A tryptophan, with its broad aromatic ring, is the most distinctive residue of this site on a bacterial acetyltransferase. The site also offers isoleucines, alanines and a methionine, along with charged residues that include a lysine and an arginine.

Target sequence: MISSSRSGLSPIKLGNNVMVAQNVQIIGGNHAFNRTDLPMMFQGEGKQGPIVIENDVWLGASCIILTGVTIGEGAIIAAGSVVTKSVEPYSIVGGNPAKLIKKRENE

Starting binder, a nanobody: QVQLVESGGGLVQSGDSLRLSCTASGRISDFLAIGWYRQAPGKRRELVADIEVNGRTHYADSVKGRFTISRDNTKDTVYLQMNSLKPEDTAVYYCNALDQTGSLEYWGKGTQVTVSS

Predicted starting complex, target first:
């Protein structure tokens, strides 16, 4: 049994238990994600970079996730944030551009 | 503005239990973190425990195994169950919350916990 994935070709990877608040947008070049009740997905055409959202991530209301970032396991993205760079696991980030607010250890 | 109101403090003996409550005037389900700090006379205020919006909890090493934080989102209340209390736990306990944007931090007025030998 062989399973392979060309990770450089997948624009969105979502982990388990990703919690998504209202009006979260994932920007893969020209795309916007305007639905408030769905996981972050690209919904159109545009330039792509992998976006990886790991397990147990919280995406705050009206946050924007730019292409090419990984949001580490357990990270919390504050409402209204613009995530331009990858986020370390168990971090709370916020603002535009999003910056570290607190870093927490896994328990 | 969000107000945090603590209750449940008091004078107890070593080995006793107490349960603190903190009720918020706003929805706690949206706060990035909510929990408890304490300050003893002459000491810095320190984190005791908090619970993050995603349900993860954190505890100070000095209270692990004895204290348990929990929340009831339907009542906008966070609880601190404090078991096996020691005189070293004597402090004013403050409820603290970080709002959904991460830019605003709220504090309650505090409740005194005194543990006699």
């Amino acid at each position: 049994m062989i399973s392979s994935s060309r990770s450089g070709l997948s624009p969105i990877k979502l982990g388990n238990n990703v919690m998504v608040a209202q009006n979260v947008q994932i920007i893969g070049g020209n795309h916007a994600f305007n639905r408030t009740d769905l996981p972050m997905m690209f919904q159109g055409e545009g330039k792509q970079g992998p976006i990886v959202i790991e397990n147990d991530v919280w995406l705050g209301a009206s946050c924007i996730i730019l292409t090419g970032v990984t949001i580490g396991e357990g990270a919390i993205i504050a409402a209204g944030s613009v995530v331009t760079k990858s986020v370390e696991p168990y971090s709370i980030v916020g603002g535009n551009p999003a910056k570290l607010i607190k870093k927490r250890e896994n328990e | 503005q969000v107000q945090l109101v603590e209750s449940g403090g008091g004078l107890v003996q070593s080995g006793d239990s107490l349960r603190l409550s903190c009720t918020a005037s706003g929805r706690i389900s949206d706060f990035l973190a909510i929990g408890w700090y304490r300050q003893a006379p002459g000491k810095r205020r320190e984190l005791v425990a908090d619970i993050e919006v995603n349900g993860r909890t954190h505890y100070a090493d000095s209270v692990k195994g004895r204290f348990t934080i929990s929340r009831d989102n339907t009542k906008d209340t966070v609880y601190l169950q404090m078991n096996s209390l020691k005189p070293e736990d004597t402090a004013v306990y403050y409820c603290n919350a970080l709002d959904q944007t991460g830019s605003l931090e709220y504090w309650g007025k505090g409740t005194q916990v005194t543990v006699s030998s």

Every structure here, and every verdict on whether binding rises, falls or holds, is computed rather than measured. Numbering runs sequentially along each chain and follows no antibody scheme. Each step makes replacements in the running best, initially the starting design, within its binding loops CDR1, CDR2 and CDR3.

Step 1. V53Y/N54P changes CDR2, where V53 rests on target W58 and I76, and N54 lies against target M19 and I76 and hydrogen-bonds to the G74 backbone. In which direction, if any, does binding move?

Result: Sharply downward, in the prediction. No reliable bound arrangement emerges, so there are no new contacts to explain the loss. The starting design stays.

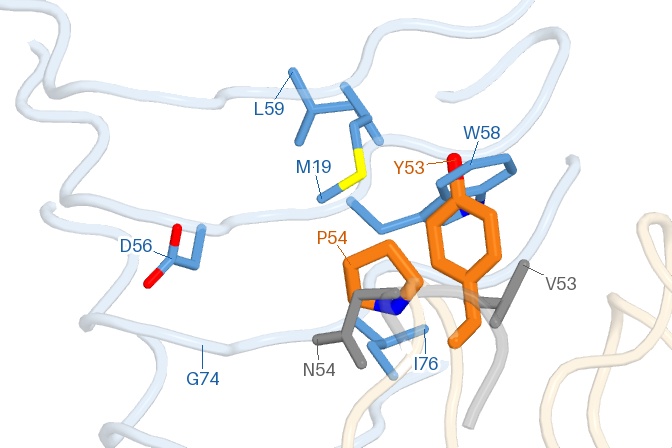
V53Y/N54P on the earlier pose near target M19, W58 and I76, with old side chains gray, new ones orange and target residues blue. Throughout, dashed lines are the polar contacts of just the one model drawn; the text counts only contacts that most of the models share.

Step 2. E52D/V53Y pairs the same tyrosine with a shorter acid in CDR2, where E52 touches target I76 and forms a salt bridge with target R104. True or false: this makes a weaker binder.

Result: True, it is predicted to be far weaker and is dropped. The model cannot place it with confidence, and the two replacements cannot be judged separately.

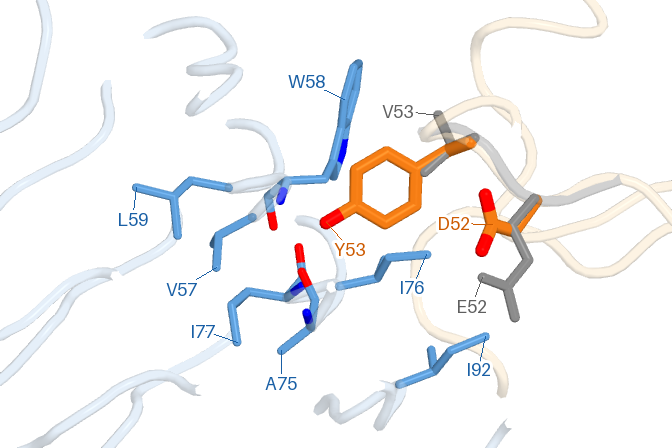
E52D/V53Y on the earlier pose, near target W58, I76 and I92.

Step 3. In CDR1, S29 grazes target W58; in CDR2, V53 sits on target W58 and I76, and R56 on target Y90. Is S29W/V53M/R56S a better, worse or equivalent binder?

Result: A much worse one by prediction, with no dependable placement. Two larger side chains may crowd the target tryptophan, or the lost arginine may matter.

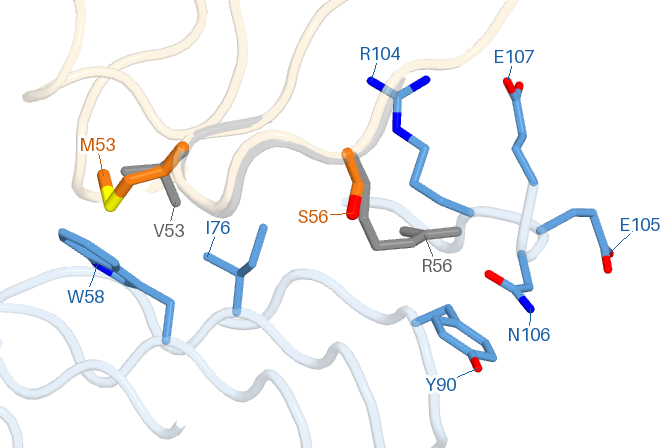
V53M/R56S on the earlier pose, near target W58, I76 and Y90.

Step 4. Neither A33 in CDR1 nor L104 in CDR3 touches the target steadily. Does A33V/L104I make the binder stickier?

Result: Yes, it is predicted to be stickier, and it becomes the running best. Binder V33 now brushes target I92 and R104, while I104 still makes no steady contact. Valine may fill a small gap, or isoleucine may help shape CDR3; neither can take sole credit.

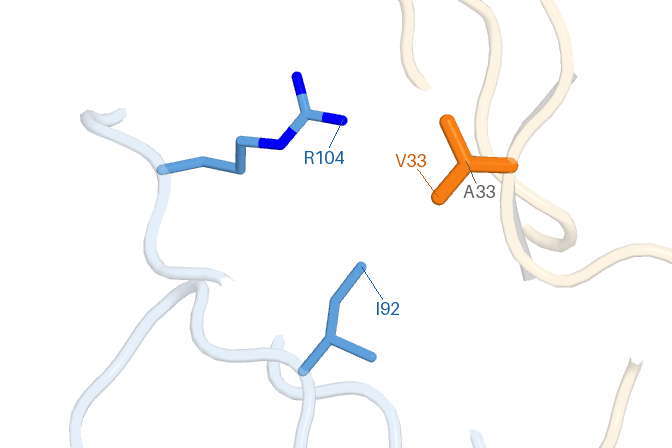
A33V beside target I92 and R104.

Step 5. Binder R56 now lies on target Y90 and hydrogen-bonds to the G74 backbone. Q100 in CDR3 rests against target A79, their backbones hydrogen-bonded. How would you characterise the effect of R56H/Q100D?

Result: Neutral. Predicted binding is about the same, and the running best stays. Binder H56 keeps the Y90 contact and hydrogen-bonds to target D56, while binder N54 takes up the G74 bond and L32 regains target I76. Binder D100 keeps both A79 contacts, plausibly because a backbone bond depends little on the side chain.

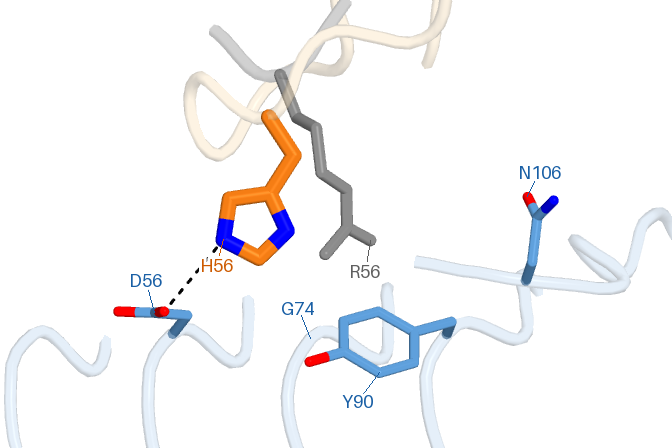
R56H among target D56, G74 and Y90.

Step 6. Binder V33 lightly touches target I92 and R104, and binder V53 leans on target W58 and I76. Can you tell whether V33E/V53I damages the interface?

Result: Yes, binding is expected to suffer badly, and no clear complex forms in the model. A charge beside the nonpolar I92 may cost more than attraction to R104 repays, though the larger isoleucine could also be responsible.

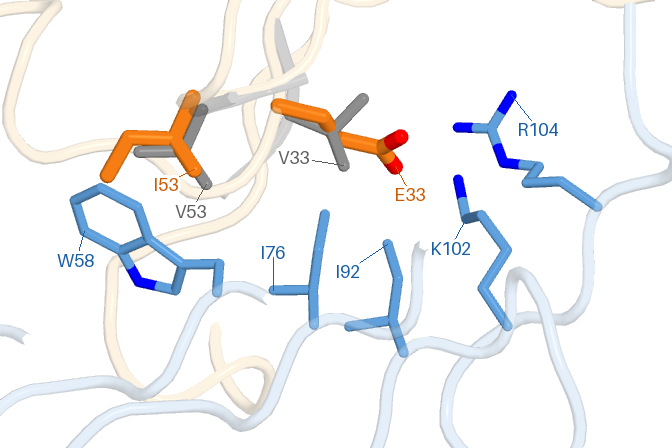
V33E/V53I on the earlier pose, near target W58, I76, I92 and R104.

Step 7. E52W/H58R replaces two CDR2 partners of target R104: E52, which forms a salt bridge with it, and H58, which hydrogen-bonds to it and also touches target E107. Which way, if any, does binding shift?

Result: Downward. Computed binding deteriorates greatly, leaving no trustworthy pose. Removing an acid and adding a positive charge probably suits the target arginine poorly.

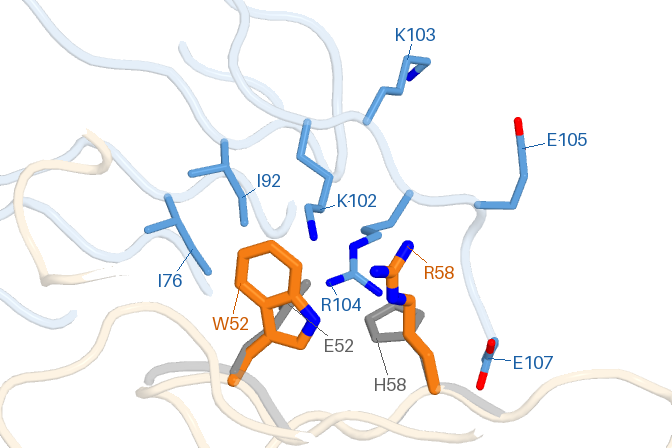
E52W/H58R on the earlier pose, near target I76, R104 and E107.

Step 8. Binder H58 engages target R104 and E107, and Q100 holds target A79. T101 in CDR3 skims target A78, A79, G94 and I101. True or false: H58Y/Q100M/T101W weakens binding.

Result: True, predicted binding is far weaker, and the binder's position is uncertain. Tryptophan may be too large for the space by the target alanines, but it is not tested alone.

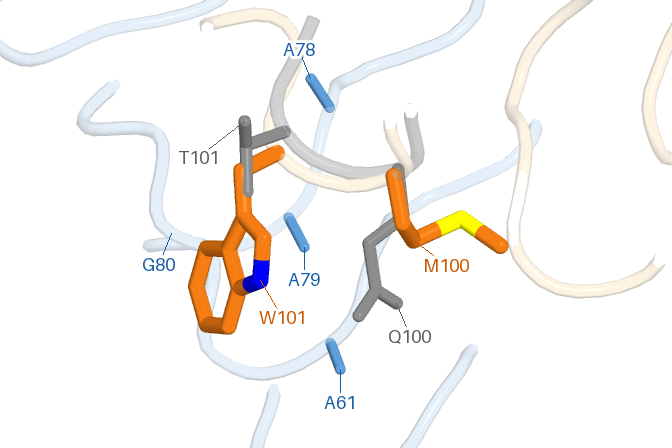
Q100M/T101W near target A61, A78, A79 and G80.

Step 9. In CDR3, L98 just reaches target I101, and G102 grazes target A78 and I101. Is L98K/G102A stickier, less sticky or equivalent?

Result: Far less sticky in the prediction, without a settled pose. Lysine would bring a positive charge near the nonpolar I101 and positive K102 of the target, and alanine may restrict a turn that glycine allows.

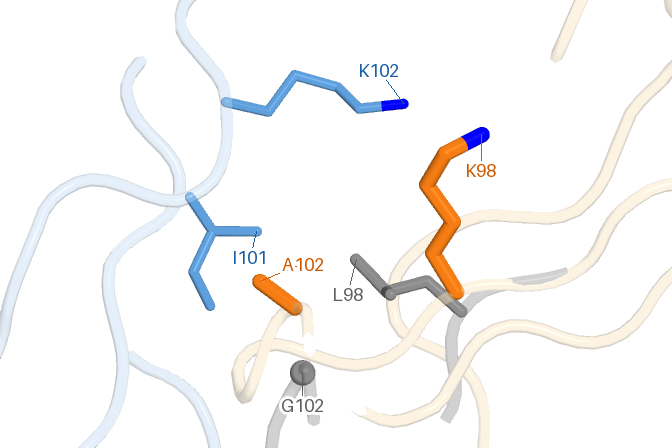
L98K/G102A on the earlier pose, near target I101 and K102.

Step 10. Binder E52 touches target I76 and pairs with R104, binder V53 rests on target W58 and I76, and D99 in CDR3 has no steady contact. Does E52D/V53Y/D99N give a firmer hold?

Result: Yes, the predicted hold is firmer, and this becomes the running best. The pose shifts: binder Y53 lies on target W58, while D52 only brushes W58 and I76. Framework Y37 gains a hydrogen bond to target K102, framework L47 meets target R104, and L32 settles on target I76. Binder R56 and Q100 lose their packing against target Y90 and A79, respectively.

E52D/V53Y fared very poorly in step 2, so its effect appears to depend on A33V/L104I, D99N or both. The new contacts may outweigh the lost salt bridge.

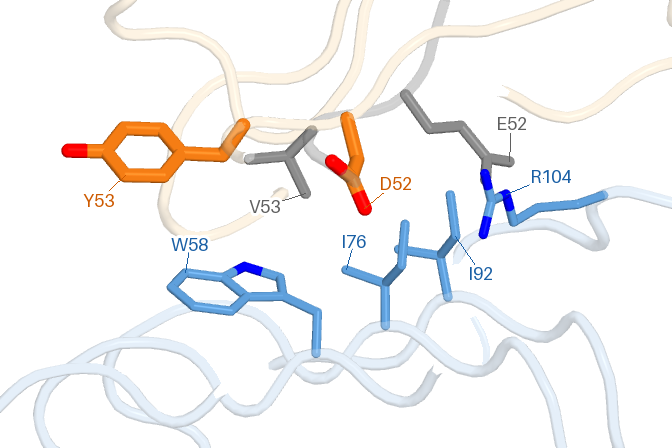
E52D/V53Y with target W58, I76, I92 and R104.

Step 11. In CDR2, D50 forms a salt bridge with target R104, and Y53 lies on target W58. What is the effect of D50P/Y53E?

Result: Strongly unfavourable in the model, which finds no convincing complex. The pair removes a salt bridge and puts a charge against an aromatic ring, and either could explain the loss.

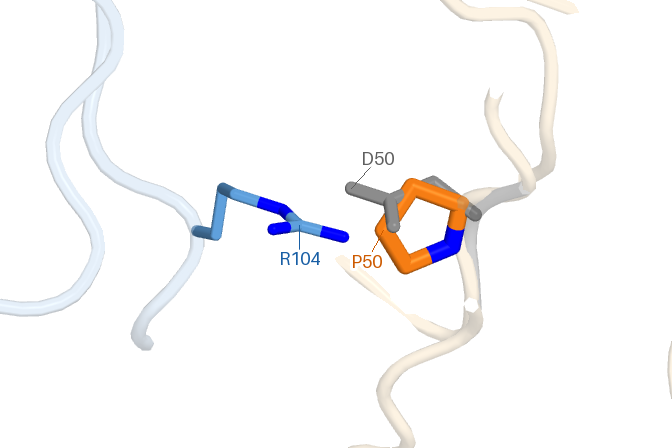
D50P on the earlier pose, beside target R104.

Step 12. Binder V33 grazes target I92, Y53 meets target W58, and the binder's E105, in CDR3, forms a salt bridge with target K102. Would V33A/Y53I/E105D damage the interface?

Result: Yes, binding is predicted to suffer severely, with no secure placement. The shorter aspartate may fail to reach the lysine, while the other replacements trim nonpolar surface.

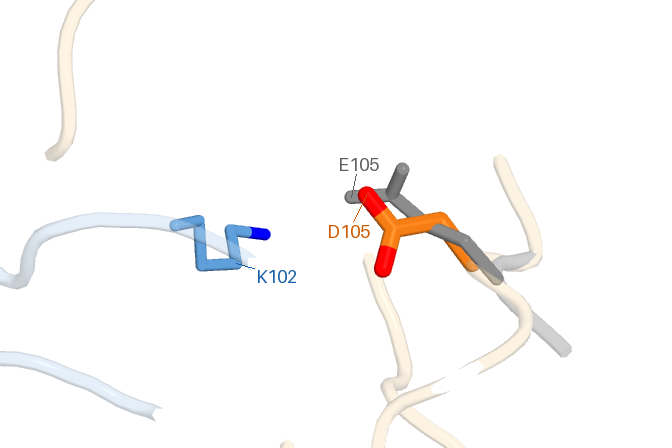
Binder E105D on the earlier pose, beside target K102.

Step 13. F31 in CDR1 has no steady contact, binder D52 brushes target W58 and I76, and N54 lies against target M19 and W58. Does F31L/D52N/N54G move binding up, down or neither?

Result: Steeply down, by prediction, and the pose is unresolved. Glycine would give up side-chain packing and may loosen CDR2, though F31 could also matter by supporting its own loop.

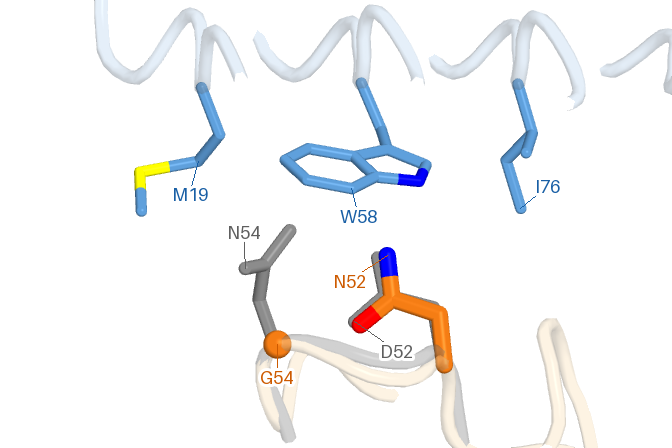
D52N/N54G on the earlier pose, near target M19, W58 and I76.

Step 14. Binder N54 touches target M19 and W58, while T101 skims target A78, A79, G94 and I101. True or false: N54K/T101Q makes a weaker binder.

Result: True, it is computed to be much weaker and cannot be placed reliably. Both new side chains are longer and more flexible, and may fit poorly where compact ones sat.

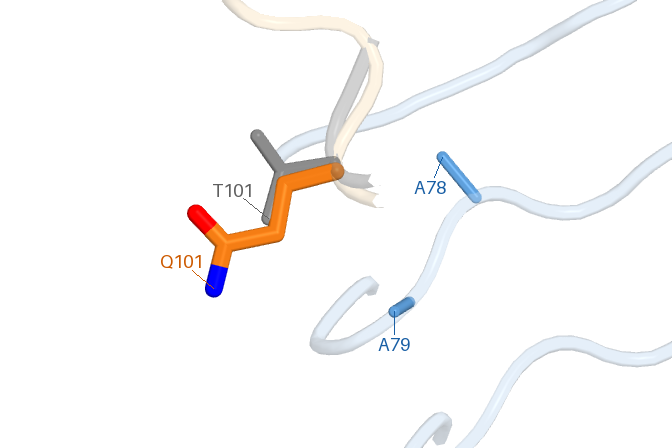
T101Q on the earlier pose, near target A78 and A79.

Step 15. Binder H58 now rests on target Y90 and R104 and hydrogen-bonds to the R104 backbone. Binder L98 nestles against target I92, I101 and K102. Is H58R/L98Q better, worse or equivalent?

Result: Far worse in predicted binding, with no credible pose. Arginine may repel target R104, and glutamine would put a polar amide against two isoleucines.

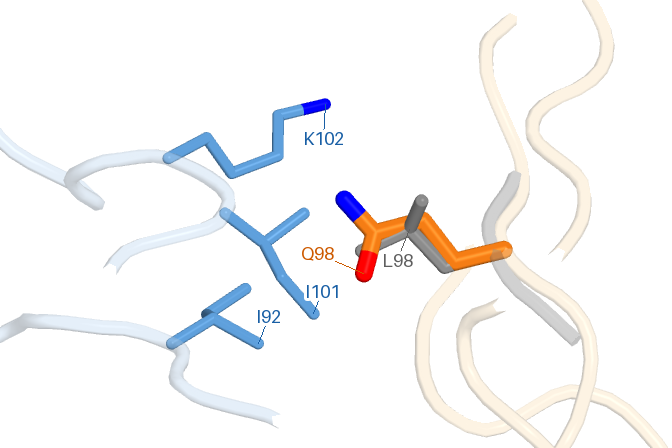
L98Q on the earlier pose, near target I92, I101 and K102.

Step 16. Binder Y53 leans on target W58, and N54 on target M19 and W58. Does Y53V/N54P change how well the binder sticks?

Result: Yes, it is predicted to stick better, and it becomes the running best. V53 and P54 keep the same target partners, and binder V33 gains packing against target I76. Proline may stiffen CDR2 while offering a nonpolar ring to M19 and W58, although the return to valine may contribute too. In step 1, the same proline came with tyrosine at 53 and a different background.

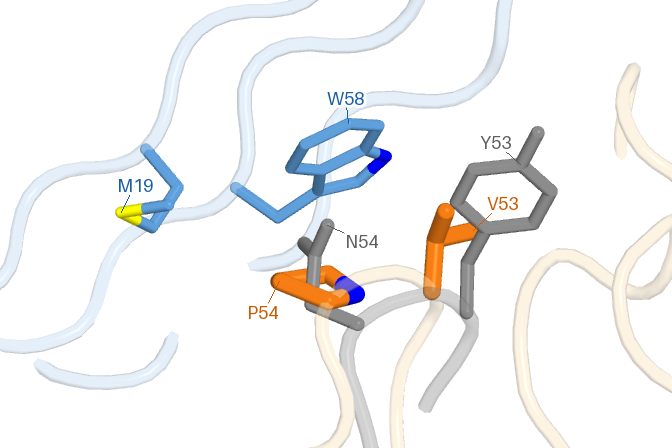
Y53V/N54P beside target M19 and W58.

Step 17. L32 in CDR1 sits on target I76 and A78, and binder V53 on target W58. How would you characterise L32R/V53M?

Result: Very unfavourable for predicted binding, with no firm placement. Arginine would carry a charge into a nonpolar patch. Methionine at 53 also appeared in the poor variant of step 3, so it may share the blame.

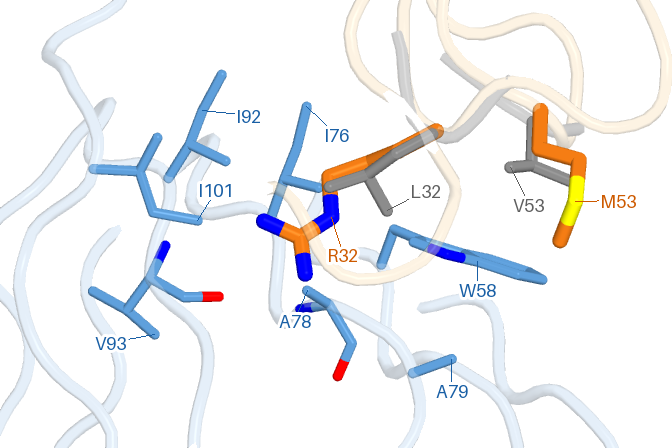
L32R/V53M on the earlier pose, near target W58, I76 and A78.

Step 18. Binder R56 now hydrogen-bonds to the backbone of target N17, D56 and V57. Binder P54 touches target M19 and W58, and L98 touches target I92, I101 and K102. Can you say whether P54S/R56P/L98F harms the interface?

Result: Yes, binding is expected to suffer greatly, and no clear pose remains. Proline cannot donate arginine's hydrogen bonds, a plausible cause, though both other replacements would alter packing.

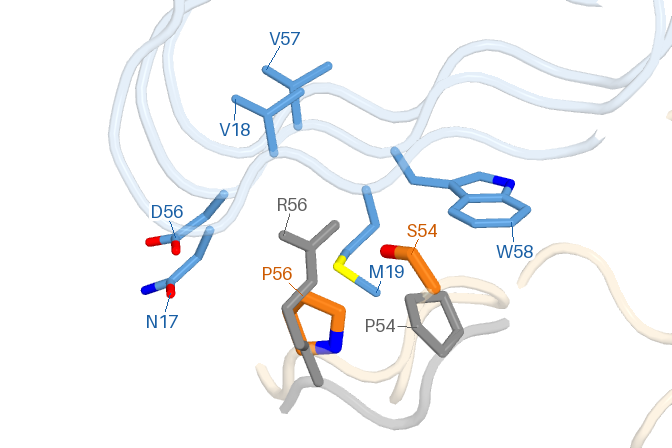
P54S/R56P on the earlier pose, near target N17, M19, D56 and W58.

Step 19. Binder D52 grazes target W58 and I76, P54 meets target M19 and W58, and H58 lies on target Y90 and R104. In which direction, if any, does D52Y/P54I/H58Y take binding?

Result: Far downward in the prediction, with no dependable complex. Three larger side chains may overcrowd the face of CDR2.

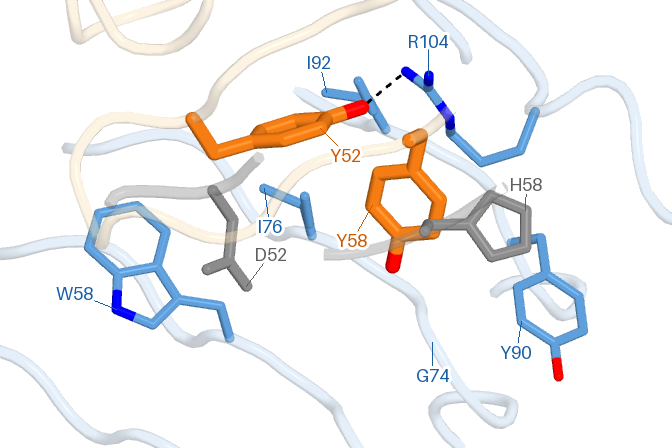
D52Y/H58Y near target W58, I76, Y90 and R104.

The overall best is the design from step 16. It carries A33V/E52D/N54P/D99N/L104I, has a confidently modelled interface, and is predicted to bind far better than the start.

Final sequence: QVQLVESGGGLVQSGDSLRLSCTASGRISDFLVIGWYRQAPGKRRELVADIDVPGRTHYADSVKGRFTISRDNTKDTVYLQMNSLKPEDTAVYYCNALNQTGSIEYWGKGTQVTVSS

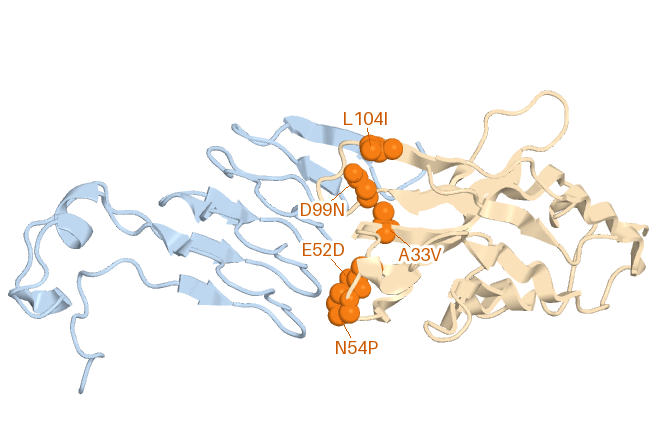
The final complex, with the target pale blue, the binder pale orange and side chains that differ from the start as orange spheres.

For this target, the predictions favor modestly sized nonpolar side chains against its nonpolar surface: binder L32 and V33 over target I76, A78 and I92, binder V53 and P54 at target W58 and M19, and binder L98 against target I92 and I101. Tyrosine also serves at 53, but only in one of the backgrounds tried.

Around these they favor matched polar partners. Target R104 takes a salt bridge from binder D50 and packing from H58 and L47. Target K102 takes a salt bridge from binder E105 and hydrogen bonds from Y37 and N96. Binder R56 and Q100 hydrogen-bond to the target backbone, although histidine and aspartate were tolerated there before the pose shifted.

The predictions disfavor variants that put charges on the nonpolar contacts, place arginine at binder position 58, disturb the acids at binder positions 50 and 105, or add bulky rings at 52 and 101. Every step combines replacements, so these cautions are inferences, and each replacement is best judged together with the rest of its design.